Mutational analysis of a nanobody designed against the ParE toxin

The target is ParE, the toxin of the bacterial type II toxin-antitoxin system parDE.

Target sequence: MKVTFLKIAEAELDDAFEYYESVQNGLGFRFLTEVELSKARIQHFPFSYGERGKYSRRCLVQNLPYGLIYQYMEHKKEILIVAVSHLHRVPDYWSDHQCFH

Starting nanobody, numbered sequentially rather than by an antibody scheme: EVQLLESGGGEVQPGGSLRLSCAASGFTLSSYLMSWYRQAPGKQREWVSHIRKKGNTAYAESVKGRFTISRDNAKNTLYLQMSSLRAEDTAVYYCARHEVTGEGLDQVWGQGTLVTVKP

Here is the predicted structure of the unmutated complex.
């Protein structure tokens, strides 16, 4: 199953990596490992969602206060990561990130 | 082609100083997290220092106060100024570029430059 990140979600991923490296050497690398595991969980259990272009879903990055915000395009069997979001950010800030379905 | 080329290694007495250089080609150095690592004989490669895209720096505790990472964006070159060198600083020193994308972490390594601190 194909997983793609929006460019802004890639930038959020890279920013989080640099942030964690500034907190503690190696923590950014651990963050990336946990993101890959979350990606794999999304691929294995994408959960069907209703109307196209409506709602995103969130898979938590384990042990860290981040989530992957994604849309599952069931007819294409594709997953789009629209944000890599710190859990304390304003809800739905990623609504402007959405790709058209 | 993305390349990193370390230079400046050599033999030095304890207490001495060296400046390592890492010339980058094929990319803009200031657009990435850049690091120095080292590997002593028979040991695992260890992190020494990094400089973030915005210029903030960090150091391993074992080198803090003795080593300074810097970059010259006009020359696209990363530096490690080493002072108060000790025998335990003997290692091959590597620079690395780190890039994070949706496909994961991509790292580019140089070939390394040998630093020998003679007892």
């Amino acid at each position: 199953m194909k997983v793609t990140f929006l460019k802004i979600a890639e930038a959020e991923l890279d920013d989080a990596f640099e942030y964690y490296e500034s907190v503690q050497n190696g923590l950014g690398f651990r963050f990336l490992t946990e993101v890959e595991l979350s990606k794999a969980r999304i691929q294995h259990f994408p959960f069907s969602y209703g109307e196209r272009g409506k709602y995103s879903r969130r898979c938590l990055v384990q042990n860290l206060p981040y989530g992957l915000i994604y849309q599952y395009m069931e007819h294409k069997k594709e997953i789009l990561i629209v944000a890599v979001s710190h859990l304390h950010r304003v809800p739905d800030y990623w609504s402007d990130h959405q790709c058209f379905h | 082609e993305v390349q990193l080329l370390e230079s400046g290694g050599g033999e030095v007495q304890p207490g001495g100083s060296l400046r390592l250089s890492c010339a980058a080609s094929g990319f803009t150095l200031s657009s990435y997290l850049m690091s120095w690592y080292r590997q002593a004989p028979g040991k695992q490669r260890e992190w020494v220092s990094h400089i973030r895209k915005k210029g903030n720096t960090a150091y391993a505790e074992s080198v803090k106060g003795r080593f300074t990472i810097s970059r010259d964006n006009a020359k696209n070159t990363l530096y490690l100024q080493m002072s108060s060198l000790r025998a335990e600083d003997t290692a091959v020193y590597y620079c690395a570029r780190h890039e994070v994308t949706g496909e994961g972490l991509d790292q580019v390594w140089g070939q390394g430059t040998l630093v020998t601190v003679k007892p």

All structures and outcomes described here are computed predictions, and none is a laboratory measurement.

The first mutant, V100M, is expected to reduce affinity sharply relative to the starting nanobody, which remains the working design. Val100, in the binder's CDR3 loop, nestles among the target's Leu13, Asp14, Phe17 and Leu32. With methionine there, no reliable binding arrangement emerges. A plausible inference is that this largely hydrophobic site fits a short, branched side chain and lacks room for a longer one.

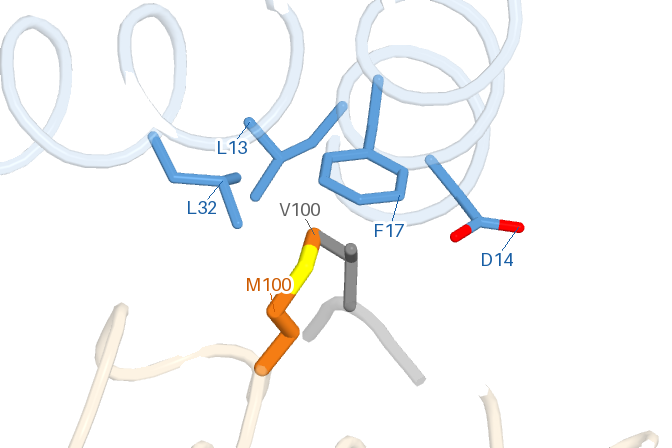
V100M is shown with the old side chain in gray, the new one in orange, and the target's Leu13, Asp14, Phe17 and Leu32 in blue. Only one of the repeated predictions is pictured each time, with dashes for its possible hydrogen bonds; the text goes by what most predictions agree on, which may be fewer bonds.

L33M, in CDR1, is expected to enhance affinity. Leu33 rests against the target's Phe17 and Glu18, and methionine keeps these contacts while also reaching Glu21. Its longer, flexible chain probably follows the surface of the target helix more closely. The mutant becomes the working design.

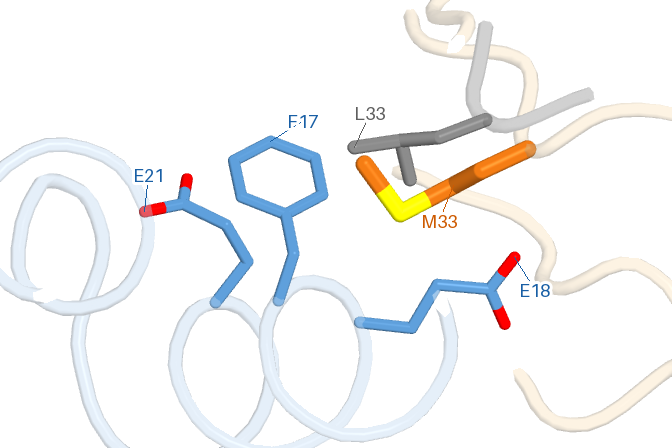
L33M is shown beside the target's Phe17, Glu18 and Glu21.

For G102D, in CDR3, the expectation is reduced affinity. Gly102 forms backbone hydrogen bonds with the target's Glu10 and Lys39. Aspartate preserves them and adds contact with Phe5 and Glu10 of the target, but it also brings its negative charge close to that of Glu10. Repulsion may outweigh the added contact, and glycine stays.

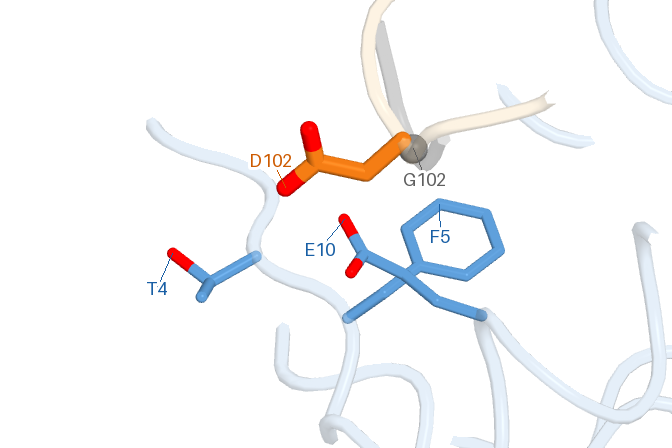
G102D appears with the target's Thr4, Phe5 and Glu10.

The double mutant R52K/T101H is expected to reduce affinity greatly and is set aside. In the working design, Arg52 of CDR2 lies against the target's Glu18 and forms a salt bridge with it, while Thr101 of CDR3 only grazes the target's Glu10 and Leu13. The mutant cannot be placed on the toxin with confidence, and this result alone does not say which mutation is responsible.

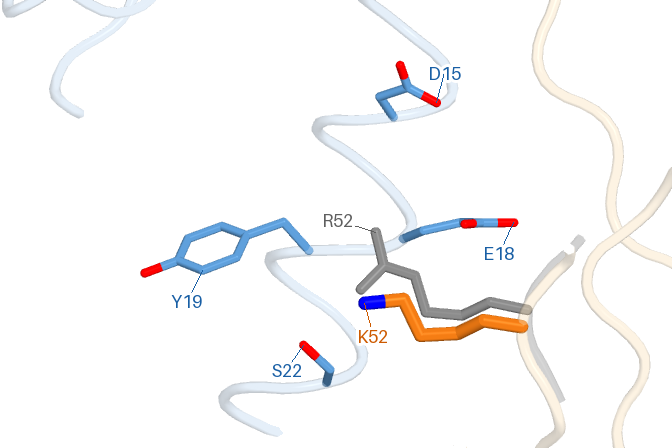
R52K, from R52K/T101H, is shown near the target's Asp15, Glu18, Tyr19 and Ser22.

R52K by itself is also expected to reduce affinity greatly, so Arg52 stays. Again no dependable complex is found. Lysine is therefore sufficient for such a loss, and the effect of T101H remains unknown. Although both residues are positively charged, lysine's amino group apparently cannot stand in for arginine's broad, flat guanidinium group beside the target's Glu18.

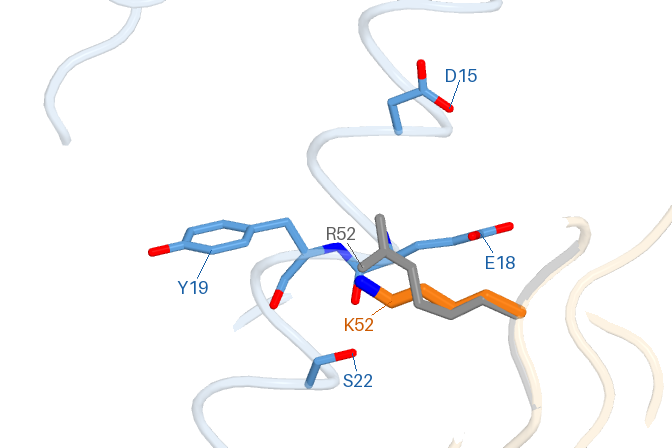
The R52K mutant is laid onto the earlier design's pose, with the target's Asp15, Glu18, Tyr19 and Ser22.

A large reduction in affinity is expected from G102L, which is dropped. Where glycine bonds through the backbone to the target's Glu10 and Lys39, leucine leaves no trustworthy structure to inspect. Since leucine is uncharged, repulsion cannot be the only hazard at this position. Bulk, or the loss of glycine's backbone freedom, probably matters too.

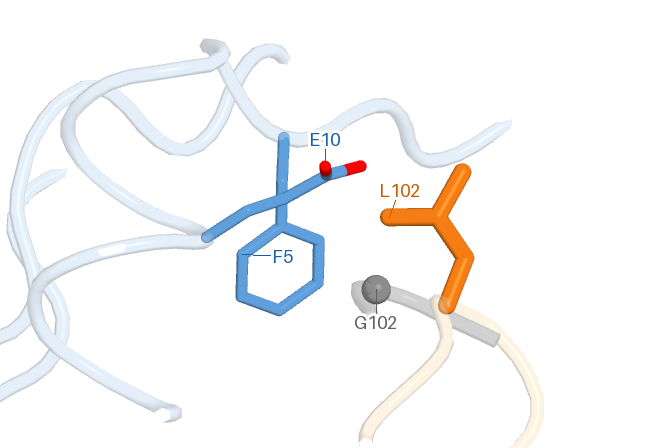
G102L is drawn with the target's Phe5 and Glu10.

R52G/G102S is expected to leave affinity about the same. Gly52 gives up the salt bridge and scarcely reaches the target's Glu18. Ser102 retains the backbone bonds, touches the target's Phe5 and Glu10, and adds a hydrogen bond to Glu10. Elsewhere in the binder, Val100 gains a backbone hydrogen bond to the target's Asp14, and Leu105 leaves the target's Leu32. The mutations may each be harmless, or a gain may offset a loss. The working design is unchanged.

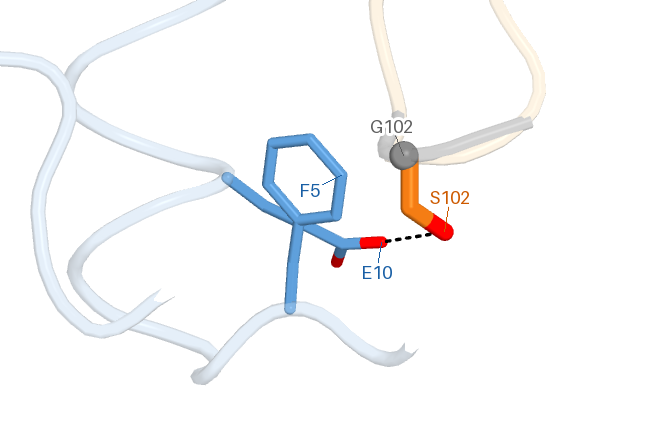
G102S, from R52G/G102S, is shown beside the target's Phe5 and Glu10.

The CDR3 pair E99K/E103L is expected to enhance affinity, and both mutations enter the working design. Neither glutamate has a lasting contact with the toxin, nor does Lys99, and Leu103 merely brushes the target's Glu36. Other binder residues shift: His98 now meets the target's Phe17 and Phe29, while Arg52 loses its salt bridge and Leu105 its contact with Phe17. The direct contacts do not explain the gain. Removing negative charge may help against this acidic face of ParE, but neither mutation can be credited alone.

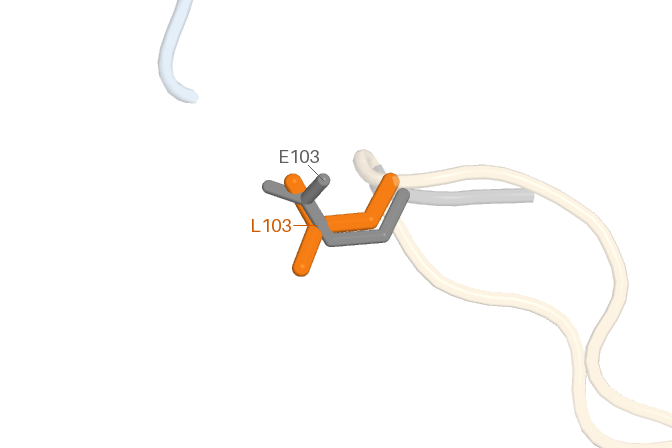
E103L, from E99K/E103L, is shown with no target residue near enough to be drawn.

With V100Y/G102Q, affinity is expected to fall steeply, and the mutant is discarded. It replaces both the valine seated among the target's Leu13, Asp14, Phe17 and Leu32 and the glycine bonded to Glu10 and Lys39, and it yields no credible complex. The separate effects are unresolved, but the result agrees with the earlier single mutants, in which a larger side chain at either position is costly.

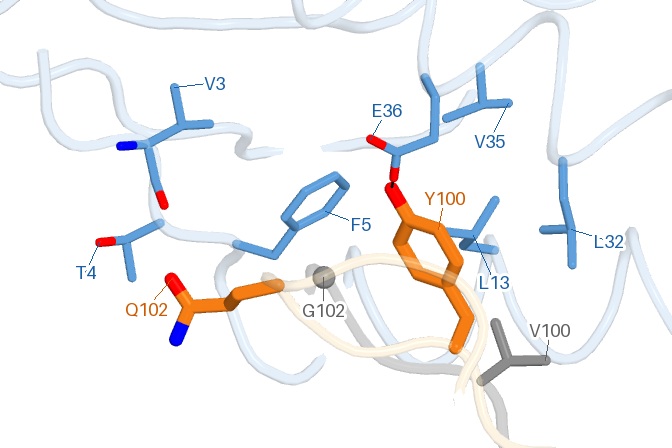
V100Y/G102Q appears among the target's Val3, Thr4, Phe5, Leu13, Leu32, Val35 and Glu36.

R52Y/L105H is expected to reduce affinity and is not kept. Tyr52 touches the target's Glu18 and Ser22, as Arg52 now does, and adds hydrogen bonds to the backbone of Glu21 and Ser22. His105, like leucine, contacts the target's Phe29 and Leu32. The binder's His50 trades close contact with the target's Glu21 for hydrogen bonds to Glu21 and Asn25, its Lys53 gains a salt bridge to the target's Asp15, and its His98 leaves the target's Phe17 and Phe29. A polar histidine at 105 may suit that hydrophobic patch poorly, although the pair does not isolate this effect.

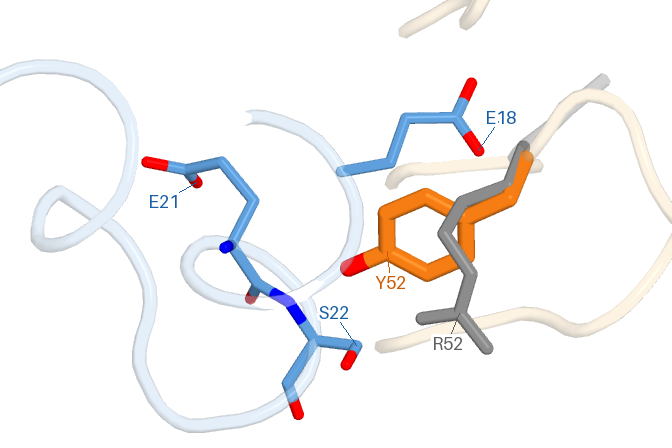
R52Y, from R52Y/L105H, is shown with the target's Glu18, Glu21 and Ser22.

Enhanced affinity is expected from R52F, which joins the working design. Phenylalanine keeps arginine's contacts with the target's Glu18 and Ser22 and extends to Glu21. Around it, the binder's Met33 gains a backbone hydrogen bond to Glu18, its His50 a hydrogen bond to Glu21, and its Lys53 a salt bridge to the target's Asp15, although His98 loses contact with the target's Phe17. The ring probably lies over the methylene groups of the glutamates, which offer nonpolar surface even on an acidic helix.

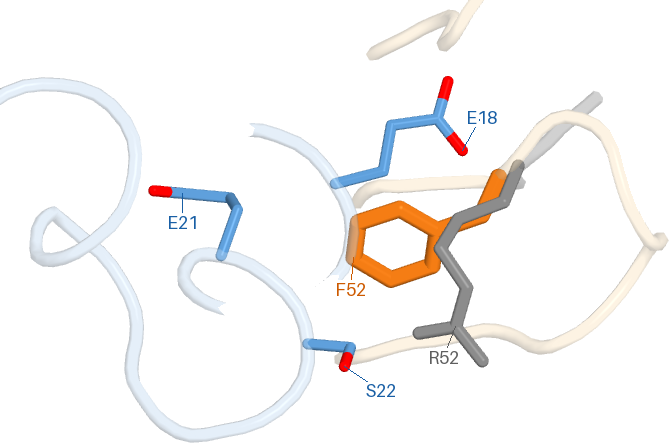
R52F is drawn against the target's Glu18, Glu21 and Ser22.

G102T/G104K is expected to reduce affinity severely, so both CDR3 glycines stay. Thr102 loses the backbone bonds to the target's Glu10 and Lys39 and only skims Glu10. Gly104 has a glancing contact with the target's Glu36, whereas Lys104 finds no stable partner. The binder's His50 and Leu105 also part from the target's Glu21 and Leu32, respectively, and new contacts made by its Lys53, Val100 and Leu103 do not compensate. Either mutation could distort a loop that relies on glycine's flexibility.

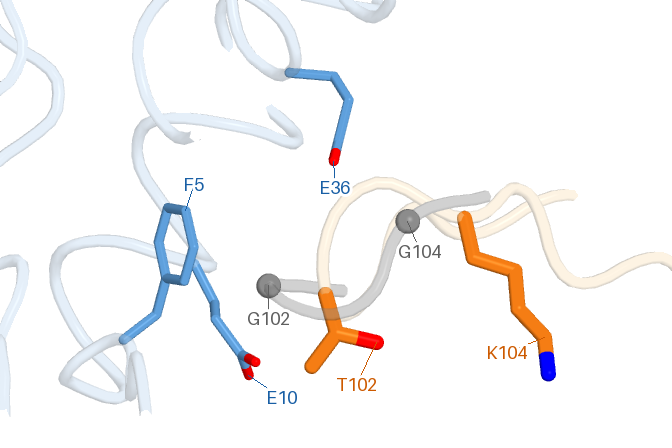
G102T/G104K is shown with the target's Phe5, Glu10 and Glu36.

For M33Y/G102F, a large reduction in affinity is expected, and neither mutation is retained. Tyr33 still contacts the target's Phe17 and Glu21 but exchanges the backbone bond to Glu18 for a hydrogen bond to Glu21. Phe102 keeps its backbone bonds and meets the target's Phe5. Despite gains at the binder's Lys53, Val100 and Leu105, His50 again loses the target's Glu21 and Leu105 the target's Leu32. The bulky rings may displace their neighbors, but the contacts do not clearly account for so large a loss.

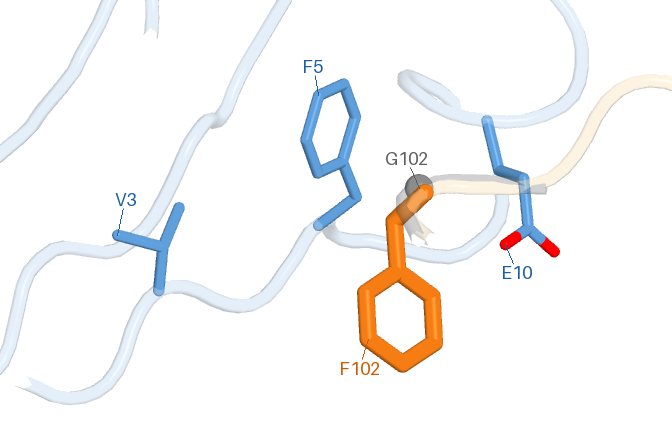
G102F, from M33Y/G102F, appears beside the target's Val3, Phe5 and Glu10.

The reversion M33L is expected to make little difference to affinity. Leucine keeps contact with the target's Phe17 but lacks methionine's contact with Glu21 and backbone bond to Glu18. These losses leave the neutral outcome unexplained, though the earlier advantage of methionine may depend on residues that have since changed. Met33 remains in the working design.

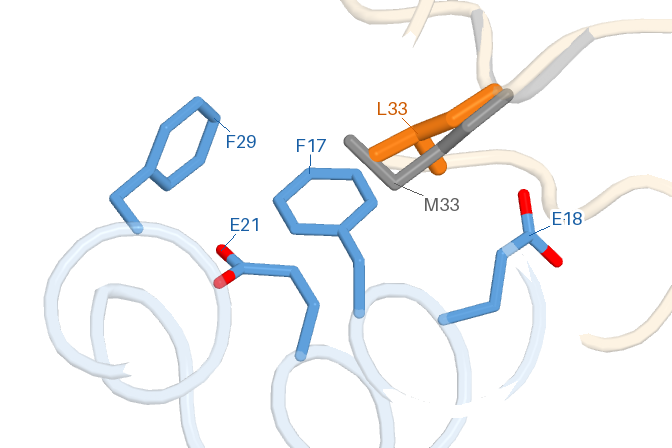
M33L is shown with the target's Phe17, Glu18, Glu21 and Phe29.

F52K is expected to reduce affinity markedly, by a wide margin, and Phe52 stays. The ring spans the target's Glu18, Glu21 and Ser22, whereas lysine touches only Glu18 and forms no salt bridge. The hydrogen bonds from the binder's Met33 and His50 disappear, although its His98 regains the target's Phe17. Lost contact is probably only part of the reason, since glycine is tolerated here in R52G/G102S. Lysine itself seems ill suited to the site.

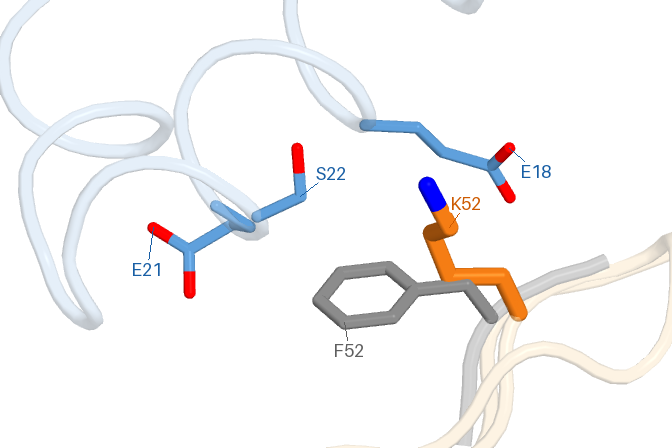
F52K is drawn beside the target's Glu18, Glu21 and Ser22.

Reduced affinity is expected for the CDR3 mutant H98V/Q107L, which is set aside. His98 leans on the target's Phe29, whereas valine makes only faint contact with the target's Phe17. Gln107 lightly touches Phe29, and leucine there has no persistent contact. The binder also gains a backbone hydrogen bond at Val100 and loses the one at Met33. Poorer coverage of the Phe29 ring is a reasonable explanation, and both mutations may contribute.

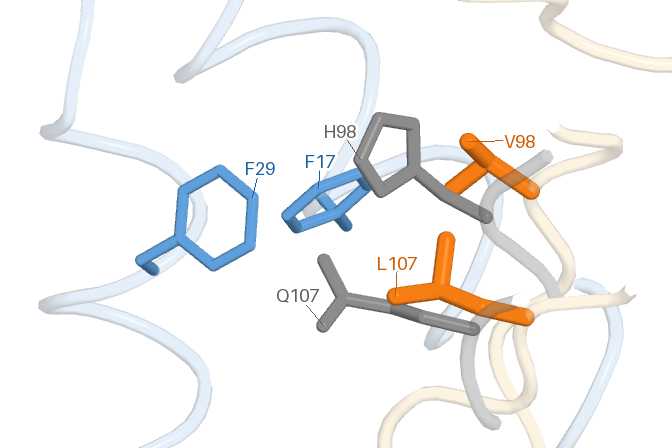
H98V/Q107L appears with the target's Phe17 and Phe29.

F52D/G102F is expected to reduce affinity greatly and is rejected. Asp52 replaces the ring's broad contact with a negative charge near the target's Glu18, and the hydrogen bonds from the binder's Met33 and His50 are lost. Phe102 preserves its backbone bonds and lies against the target's Thr4, Phe5 and Glu10. Repulsion at 52 and bulk at 102 are both plausible causes, and this mutant cannot separate them.

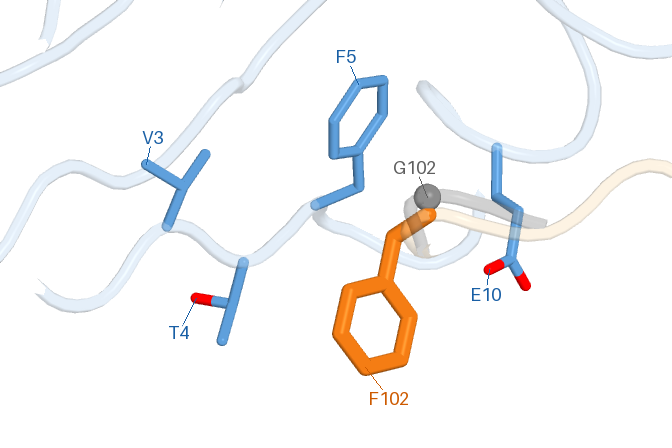
G102F, from F52D/G102F, is shown among the target's Val3, Thr4, Phe5 and Glu10.

H50D/G104D is expected to reduce affinity, leaving the working design as it is. His50 of CDR2 touches the target's Glu21 and hydrogen bonds to it, whereas aspartate confronts it with a like charge. Asp104 lacks even glycine's slight contact with the target's Glu36. The binder gains contacts at Lys53, Val100 and Leu103, but its Met33, Gly102 and Leu105 lose their links to the target's Glu18, Lys39 and Leu32, respectively. Adding carboxylates opposite an acidic surface is probably unfavorable, though the share of each is unknown.

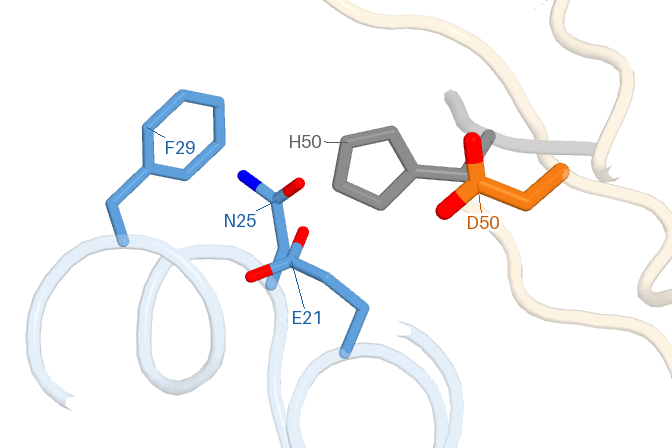
H50D, from H50D/G104D, is drawn with the target's Glu21, Asn25 and Phe29.

The best design overall carries L33M/R52F/E99K/E103L. It is expected to have much higher affinity than the starting nanobody, and its interface is predicted with moderate confidence.

Final sequence: EVQLLESGGGEVQPGGSLRLSCAASGFTLSSYMMSWYRQAPGKQREWVSHIFKKGNTAYAESVKGRFTISRDNAKNTLYLQMSSLRAEDTAVYYCARHKVTGLGLDQVWGQGTLVTVKP

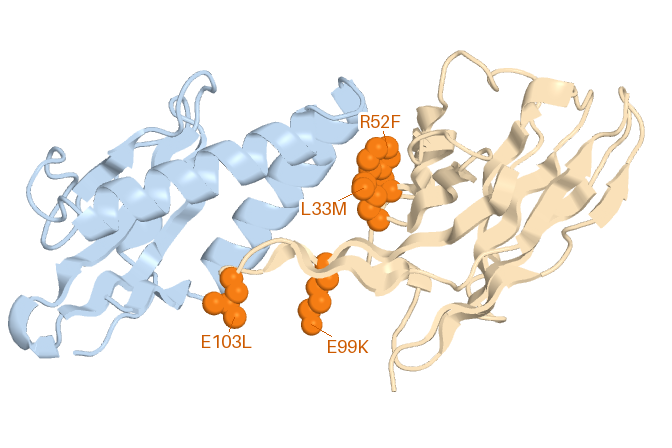
The whole final complex is shown with ParE in pale blue, the nanobody in pale orange, and the side chains that differ from the start as orange spheres.

The predictions favor a binder that covers ParE's hydrophobic patch while accommodating the acidic residues beside it. In CDR3, they favor a compact valine at 100 against the target's Leu13, Phe17 and Leu32, with His98 and Leu105 covering the target's Phe29. Glycine at 102 supplies backbone bonds to the target's Glu10 and Lys39, and serine is the only replacement tried there that appears in a mutant without a predicted loss. Lysine at 99 and leucine at 103 are together preferred to glutamates, although they hardly touch the toxin.

Along the acidic helix, the predictions favor phenylalanine at binder position 52 and methionine or leucine at 33. The binder's His50 hydrogen bonds to the target's Glu21. Its Lys53 pairs with the target's Asp14 and Asp15, and its framework Trp47 rests on the target's Asn25, though neither is tested by mutation. The predictions argue against larger side chains at 100, bulky ones at 102, lysine at 52, and new negative charges close to the target's Glu10, Glu18 or Glu21.